# Reviewing a minibinder against a Neisseria heptose phosphatase

This site on D-glycero-beta-D-manno-heptose-1,7-bisphosphate 7-phosphatase from Neisseria mixes nonpolar and aromatic side chains with polar and charged ones, spread over helices, a short strand and loops. A binder has to cover the greasy surface without cutting polar groups off from water and leaving them unpaired.

Target sequence: MKLIILDRDGVINQDRDDFVKSVDEWIPVEGSMDAVAFLTQAGYTVAVATNQSGIGRKYFTVQNLTEMHAKMHRLVRQAGGEINGIWFCPHTDADNCNCRKPKPGMIEDIIGRFNAQASETWLVGDSLRDLQAIDAVGGKPALVLTGKGKKTLSQHGHELPEHTQVFDTLLDFSQYIMQENTAPQAD

Starting minibinder, 93 residues: NKIEELIDIYLKFDLSKKEKNELAIKILEELLEIFEKGDESFDEIMKKYSFFFYNLIYEKYEELSDKSKKRISKFLEYAVENGRFGFYFIPNQ

Computed backbone of the complex, before any changes:
């Protein structure tokens, strides 16, 4: 099973310093809808894994989050892509849960649900915690320089998981994946 | 039971787009009724089909009436508050 896991904020949609709290604040990163479409076209199952502590902090509601995710689902489909599932963690650090990244709980559940191989699974994120979450299960970390990605690279570049690949955007990542799928045969 | 039969039809039969949309709305309404009545089957149905229901909710949410959206919101808030539930994250502890 070919599986790619995407962070939401700063990867699919524009990041915000004060949380993305409503459907009107949820705005795609340029090219990200096409990027998901290219990943789908390349034969990948695409899942989203997102920390949403705004729920636990009561900055926005589950209804607000559902509205945002319905918009995301629609816009991805209009571009010709598919998000096959959305996982979110509603907790703060104080809740000491197992799902909040960098803990791998959401990642493990996604991999198990789709019967994928962890070592062949990508996670694309903009922060160190994203990369750590996929690294914890032996997967493939990809850093994008949208959202917090440039800050992540400048502040944490020396401690990125080994073999982390860096891309300017989710679209650039998707084009890399498309090229990999059309490369001359390999063993 | 009735909701499982509807889900089987939705997944296994070659339906038109219109038929599939109508059936999806009916399935969501049936789930909400089971939840709101406190039907004893609710836990077993969620154990089997929670992933299907959450995907269906995202797909259909914008087409739902305001009344149905409020019912969905109450259902989802219950799931978050009472489940170990980063929405698709393991419906049990």
């Amino acid at each position: 099973m070919k599986l790619i896991i995407l962070d939401r904020d700063g990867v699919i949609n524009q990041d915000r310093d004060d949380f993305v709290k409503s459907v009107d604040e949820w705005i795609p990163v340029e090219g990200s809808m096409d990027a998901v479409a290219f990943l789908t076209q390349a034969g990948y199952t695409v899942a989203v894994a997102t920390n949403q502590s705004g729920i636990g902090r009561k900055y926005f509601t589950v209804q607000n989050l559902t509205e945002m995710h319905a918009k995301m689902h629609r816009l991805v489909r209009q571009a010709g892509g598919e998000i096959n599932g959305i996982w979110f963690c509603p907790h703060t650090d104080a809740d000491n849960c197992n799902c909040r990244k960098p803990k791998p709980g959401m990642i493990e559940d996604i991999i198990g649900r789709f019967n994928a191989q962890a070592s062949e699974t990508w996670l694309v994120g903009d922060s160190l915690r994203d990369l750590q979450a996929i690294d914890a299960v032996g997967g493939k970390p990809a850093l994008v320089l949208t959202g917090k990605g440039k800050k992540t690279l400048s502040q944490h570049g020396h401690e990125l998981p080994e073999h982390t690949q860096v891309f300017d955007t989710l679209l650039d990542f998707s084009q890399y994946i498309m090229q990999e799928n059309t490369a001359p045969q390999a063993d | 039971n009735k909701i499982e039969e509807l889900i089987d039809i939705y997944l296994k039969f070659d339906l038109s787009k219109k038929e599939k949309n109508e059936l999806a709305i009916k399935i969501l309404e049936e789930l909400l009724e089971i939840f709101e009545k406190g039907d004893e089957s609710f836990d077993e149905i969620m154990k089997k089909y929670s992933f299907f229901f959450y995907n269906l909710i995202y797909e259909k949410y914008e087409e739902l009436s305001d009344k149905s959206k409020k019912r969905i919101s109450k259902f989802l808030e219950y799931a978050v508050e009472n489940g170990r539930f980063g929405f698709y994250f393991i419906p049990n502890q």

All structures and binding effects here are computed, not measured, and may be mistaken. Each step mutates the best design so far, initially the starting sequence.

## Step 1: F51E

F51, in binder helix 3, lies against target G85, W87, R113 and F114. The glutamate variant is a poorer predicted binder and is dropped. E51 only grazes target N84 and R113, suggesting that a carboxylate cannot replace a ring on this partly aromatic patch.

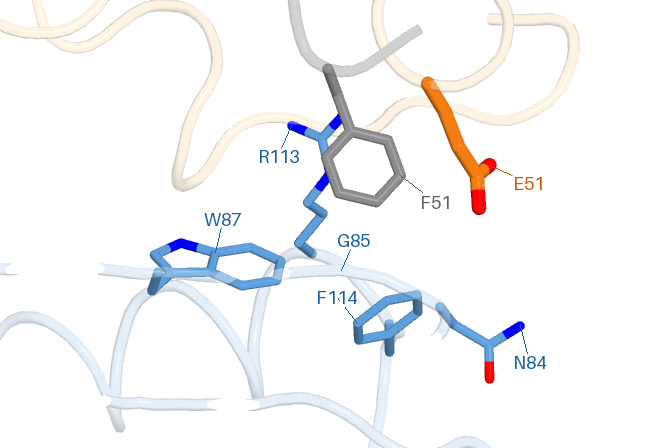
F51E near target W87, R113 and F114, with the old side chain gray, the new one orange and target residues blue. The close-ups each come from a single predicted structure, whose polar contacts are dashed; the description keeps to bonds found in a majority of the models.

## Step 2: S73A + L76T

In binder helix 4, S73 hydrogen-bonds to target Q63 and L76 rests on target T66. The pair ranks about the same and is not adopted. A73 still meets Q63 without the bond, while T76 skims target V62 and T66. Neither original interaction appears essential.

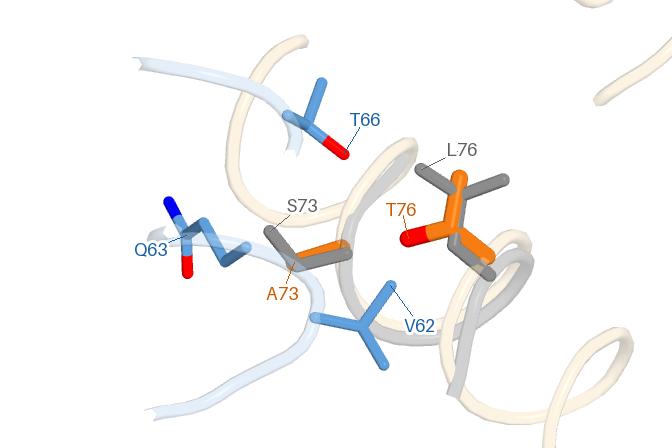
S73A + L76T beside target V62, Q63 and T66.

## Step 3: E59D + E62S

Binder E59 touches target H73 and pairs with R77, while binder E62 touches target A70 and pairs with R74. These mutations are predicted to diminish binding. D59 keeps its salt bridge and hydrogen-bonds to H73, but S62 has no lasting contact and the binder shifts. Losing the R74 bridge is a plausible cause, though it is not isolated.

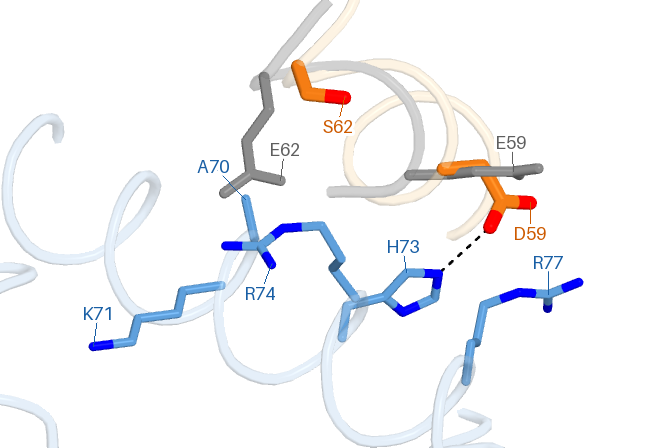
E59D + E62S with target A70, H73, R74 and R77.

## Step 4: F51S + Y58R

Binder F51 covers the patch around target W87, and binder Y58 sits among target T66, H69, H73 and I86. The variant ranks far worse. No reliable bound arrangement emerges, probably because losing both rings removes too much packing.

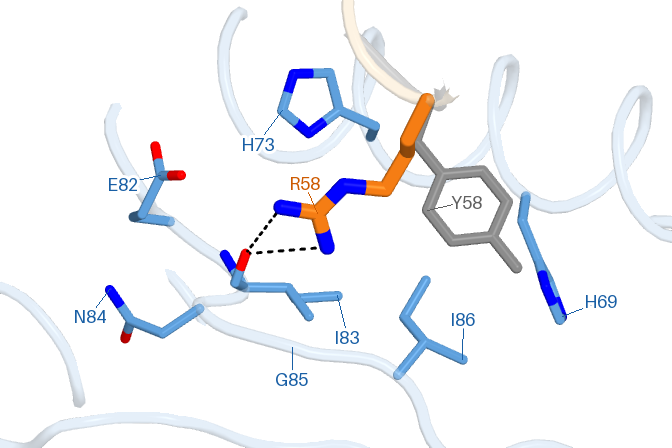
Y58R among target H69, H73 and I86.

## Step 5: V80E

V80, in binder helix 4, contacts target V62, F88 and P90. Glutamate leaves predicted binding essentially unchanged, so valine stays. The binder shifts, and E80 lies against V62 and hydrogen-bonds to its backbone. New polar contacts may offset the lost packing.

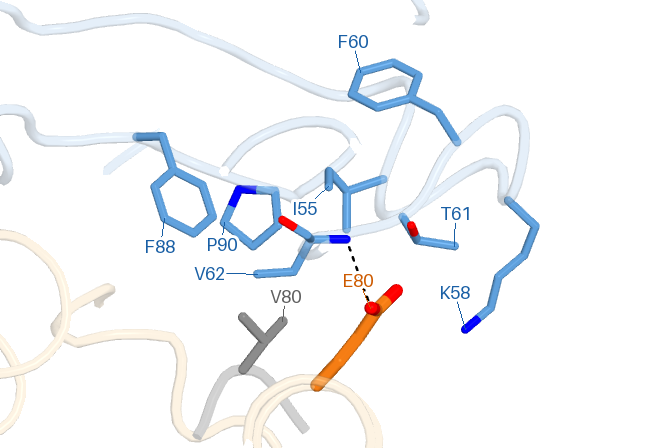
V80E near target V62, F88 and P90.

## Step 6: L76F

Binder L76 leans on target T66. Phenylalanine here is disfavored by the calculation. It still meets T66, and binder Y54 reaches target H73, but binder Y58 loses target I86 and binder S73 loses its bond to target Q63. The larger ring may disturb the seating of both helices.

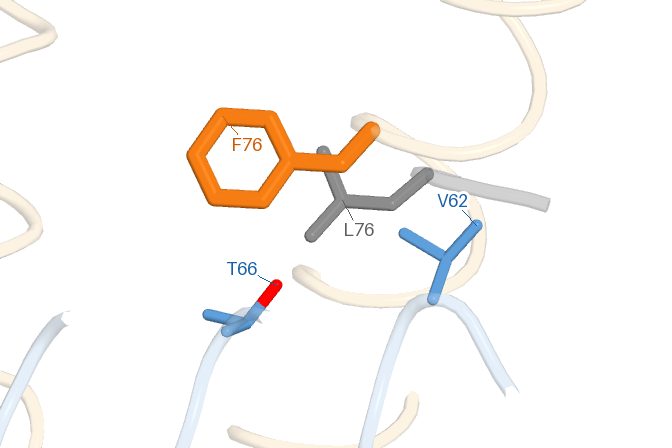
L76F beside target V62 and T66.

## Step 7: V80W + F85Y

Binder V80 contacts target V62, F88 and P90, and the binder's loop residue F85 grazes that same F88. Together the mutations are expected to reduce affinity. W80 reaches target I55, V62 and F88, while Y85 brushes target R113. Added bulk may explain why the binder shifts and its Y58 leaves target I86.

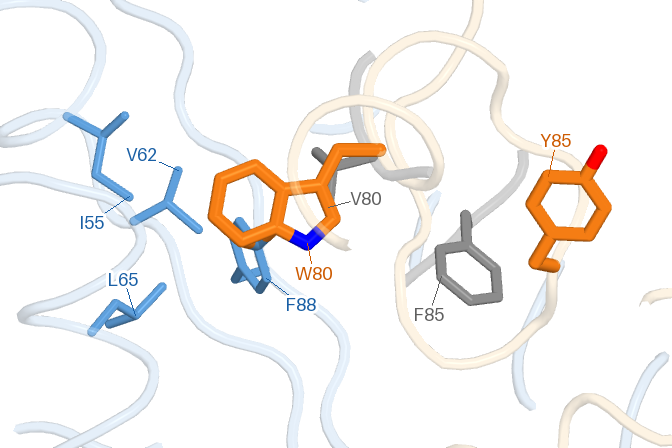
V80W + F85Y near target I55, V62 and F88, with the old binder superimposed on the new pose.

## Step 8: Y61R + E77K

Binder Y61 hydrogen-bonds to target Q63 and lies across T66, E67 and A70, while binder E77 touches target V62. The result is a much poorer predicted binder, with no dependable placement. Losing the tyrosine could be responsible, as could the added positive charge.

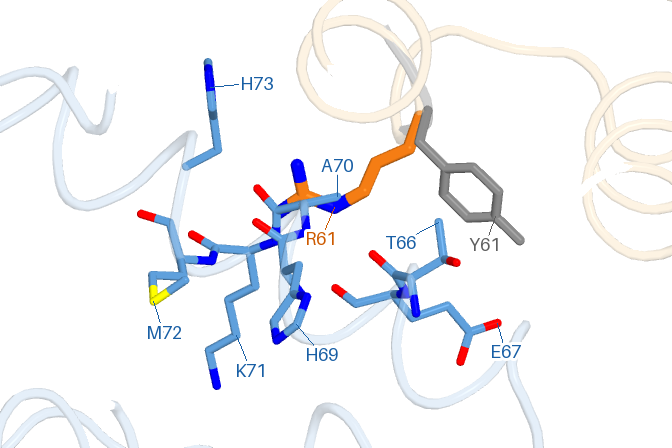
Y61R overlaid on the earlier design's pose, near target T66, E67 and A70.

## Step 9: I57E

I57, in binder helix 3, makes only glancing contact with target T66. The calculation strongly disfavors glutamate and yields no trustworthy complex. So small a contact does not explain this; the isoleucine may instead support the binder's own hydrophobic core.

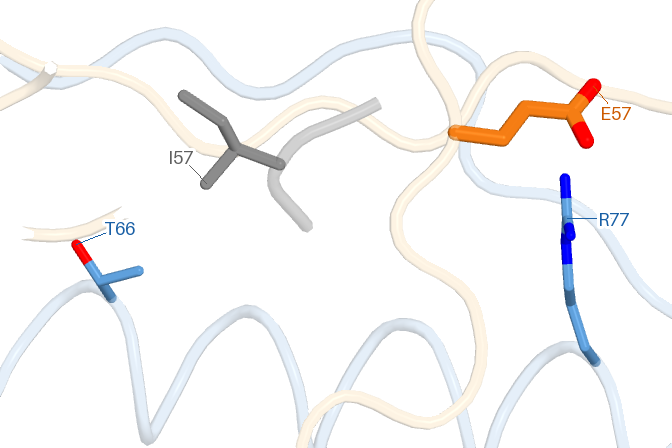
I57E overlaid on the earlier design's pose, with target T66 and R77.

## Step 10: E62A + F87L

Binder E62 touches target A70 and forms a salt bridge with R74, whereas the binder's loop residue F87 has no regular partner. This combination ranks worse. The binder shifts, A62 loses contact and L87 just reaches target F88. As in step 3, the missing bridge is suspect, but a second mutation again clouds the reading.

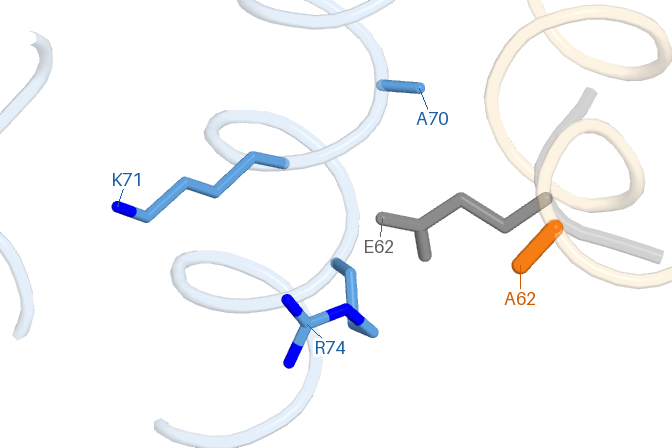
E62A facing target A70, K71 and R74.

## Step 11: E59M + F89Y

Binder E59 meets target H73 and R77, and the binder's loop residue F89 skims target D109. The mutations are predicted to diminish binding. M59 touches R77 without charge pairing, and Y89 makes a backbone-to-backbone hydrogen bond with target N84. The lost salt bridge may matter, as may a shift that costs binder F51 and Y58 some packing.

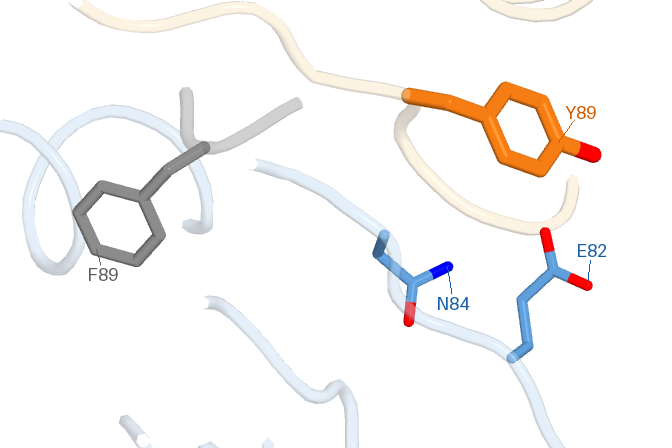
F89Y near target E82 and N84, with the old binder superimposed on the new pose.

## Step 12: S73T + F89L

Binder S73 hydrogen-bonds to target Q63, and binder F89 lightly touches target D109. This variant is a better predicted binder and becomes the best design so far. T73 rests against Q63 without the bond, and L89 grazes target R113. These contacts do not explain the gain, and neither mutation can be credited alone.

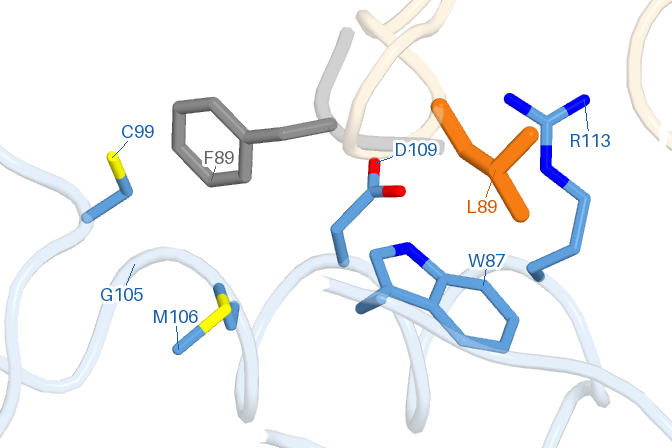
F89L with target W87, M106, D109 and R113.

## Step 13: N55P + I57V

In binder helix 3, N55 hydrogen-bonds to the backbone of target N84 and I57 brushes target T66. The pair is expected to reduce affinity sharply. Neither new residue holds a contact, and the binder shifts, taking its F51 off target R113 and F114. Proline, lacking a backbone NH, may distort the helix, and valine may weaken internal packing.

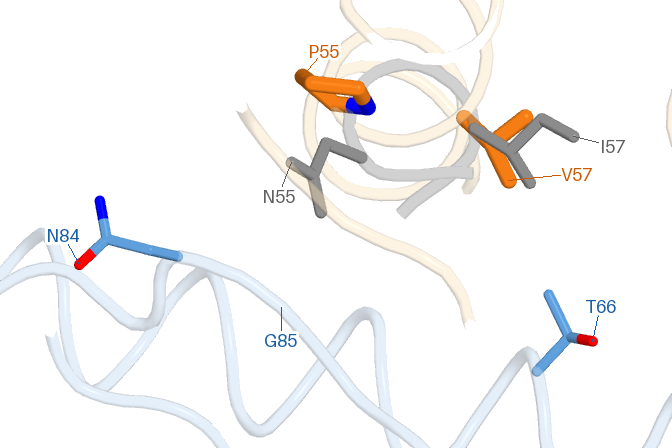
N55P + I57V near target T66, N84 and G85.

## Step 14: L89K

Binder L89 has only marginal contact with target R113. Lysine is predicted to boost binding and is carried forward with S73T. The binder shifts, and the backbone of K89 hydrogen-bonds to target H91. Binder Y88 gains packing with target M106 and a hydrogen bond to D109, and binder I90 takes over target P90 from binder V80. Lysine probably helps by favoring a different loop arrangement, since it forms no salt bridge with the target.

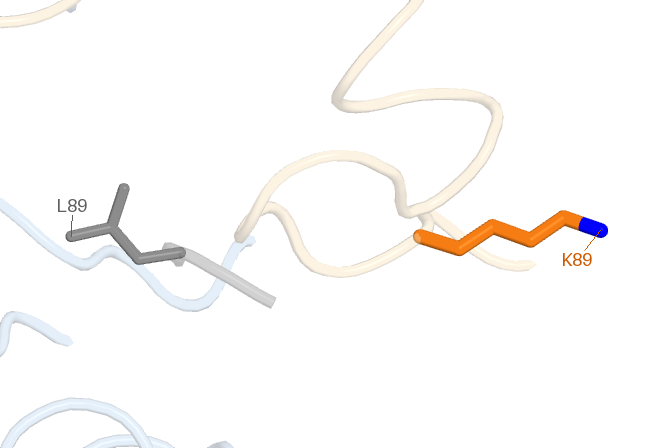
L89K with the old binder superimposed on the new pose and no target residue close enough to draw.

## Step 15: N82S + F85T

Neither N82 in binder helix 4 nor F85 in the following loop consistently touches the target. Mutating both ranks far worse than the best design so far. The replacements also make no lasting contact, yet the binder loop loses its bonds to target D109 and H91 and its packing against target P90. This suggests an indirect effect on loop shape.

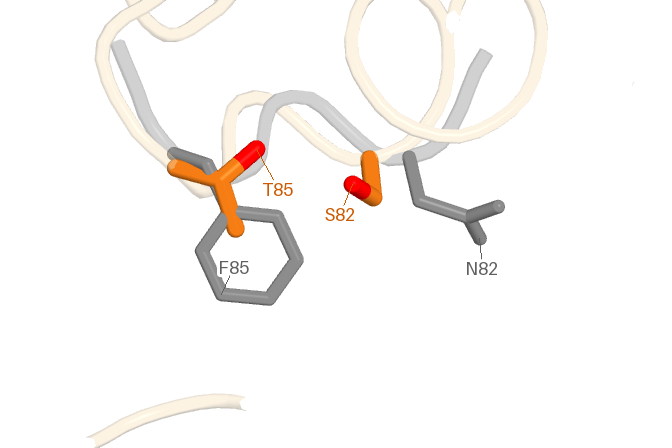
N82S + F85T, with no target residue near enough to show.

## Step 16: F85T

Binder F85, without a stable target partner, now changes alone. The variant is a poorer predicted binder. T85 skims target F88 and P90, and the same loop contacts disappear, so phenylalanine may brace the loop. The larger loss in step 15 implies that N82S adds its own cost.

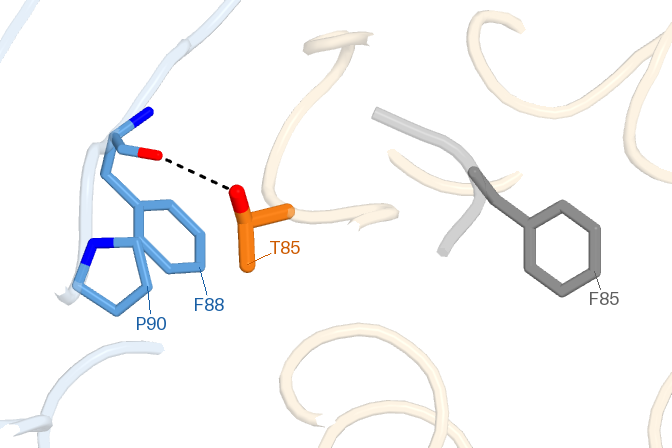
F85T near target F88 and P90, with the old binder superimposed on the new pose.

## Step 17: L76T + G83F

Binder L76 rests on target T66, while the binder's loop residue G83 has no persistent contact. The pair is heavily disfavored by the calculation. T76 grazes target V62 and T66, F83 finds no partner, and loop contacts to target P90, H91 and D95 are lost. Because L76T is tolerated in step 2, albeit in another background, suspicion falls on losing a glycine that may let the chain turn.

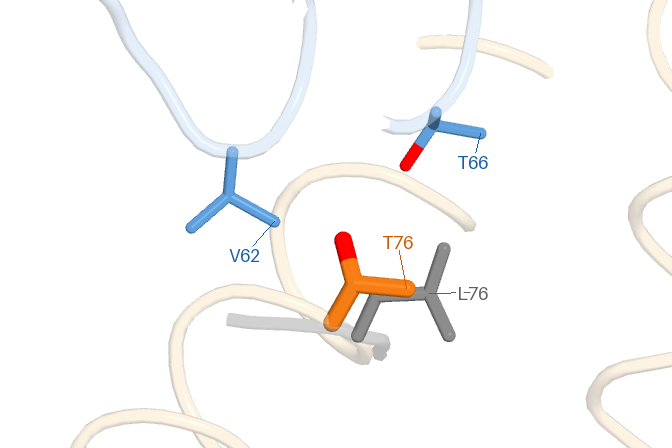
L76T beside target V62 and T66.

## Step 18: K47N + F85T

Binder K47, in helix 3, and binder F85 both lack sustained target contact. The mutations are predicted to diminish binding greatly. N47 stays unengaged, T85 brushes target F88, and the loop loses contacts with target H91, M106 and D109. Comparison with step 16 suggests an extra penalty from K47N, which its contacts do not explain.

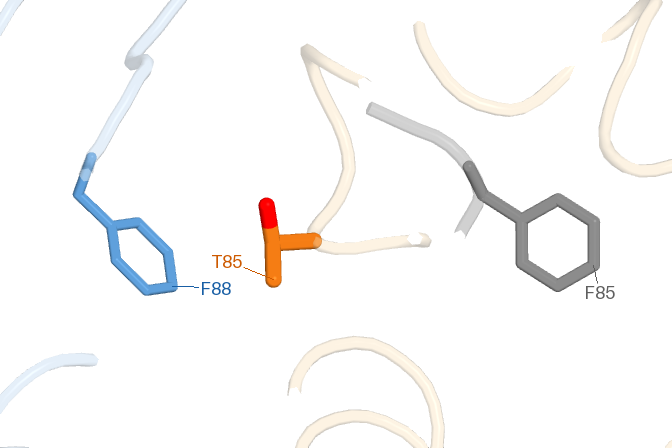
F85T near target F88, with the old binder superimposed on the new pose.

## The resulting design: S73T + F89K

The best design overall comes from step 14. It ranks far better than the start, and its interface is predicted with confidence.

Final sequence: NKIEELIDIYLKFDLSKKEKNELAIKILEELLEIFEKGDESFDEIMKKYSFFFYNLIYEKYEELSDKSKKRITKFLEYAVENGRFGFYKIPNQ

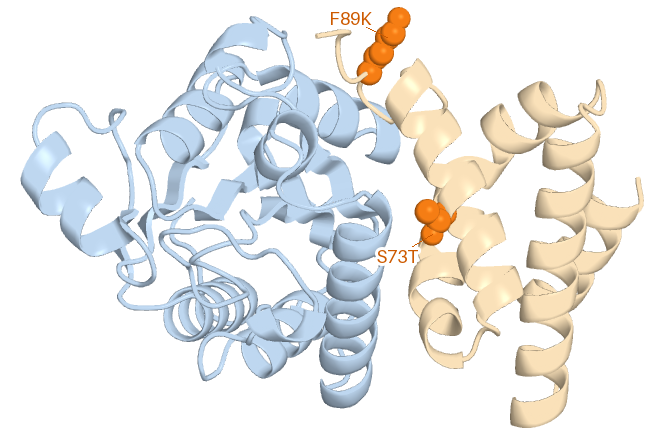
The final complex, with the target pale blue, the binder pale orange and the side chains changed by S73T + F89K as orange spheres.

## What this target wants from a binder

The predictions favor an aromatic face on binder helix 3, with F51 against target W87 and R113, Y58 among target T66, H69, H73 and I86, and Y61 bonded to target Q63. Around it, they favor keeping binder N55 bonded to target N84 and binder E62 paired with target R74. On binder helix 4, the modestly sized T73, L76 and V80 suit the surface around target Q63, T66 and F88, and a hydrogen bond from position 73 appears dispensable.

In the binder loop, the calculation prefers lysine to leucine at 89, with Y88 reaching target M106 and D109, and I90 and P91 meeting target P90, H91 and D95. It also favors keeping binder I57, F85 and probably K47, N82 and G83, despite their scant target contact.

The predictions argue against glutamate at binder 51 or 57 and phenylalanine at 76. On the weaker evidence of paired mutations, they also discourage arginine at binder 58 or 61, tryptophan at 80, proline within helix 3 and removing the acid at 59 or 62.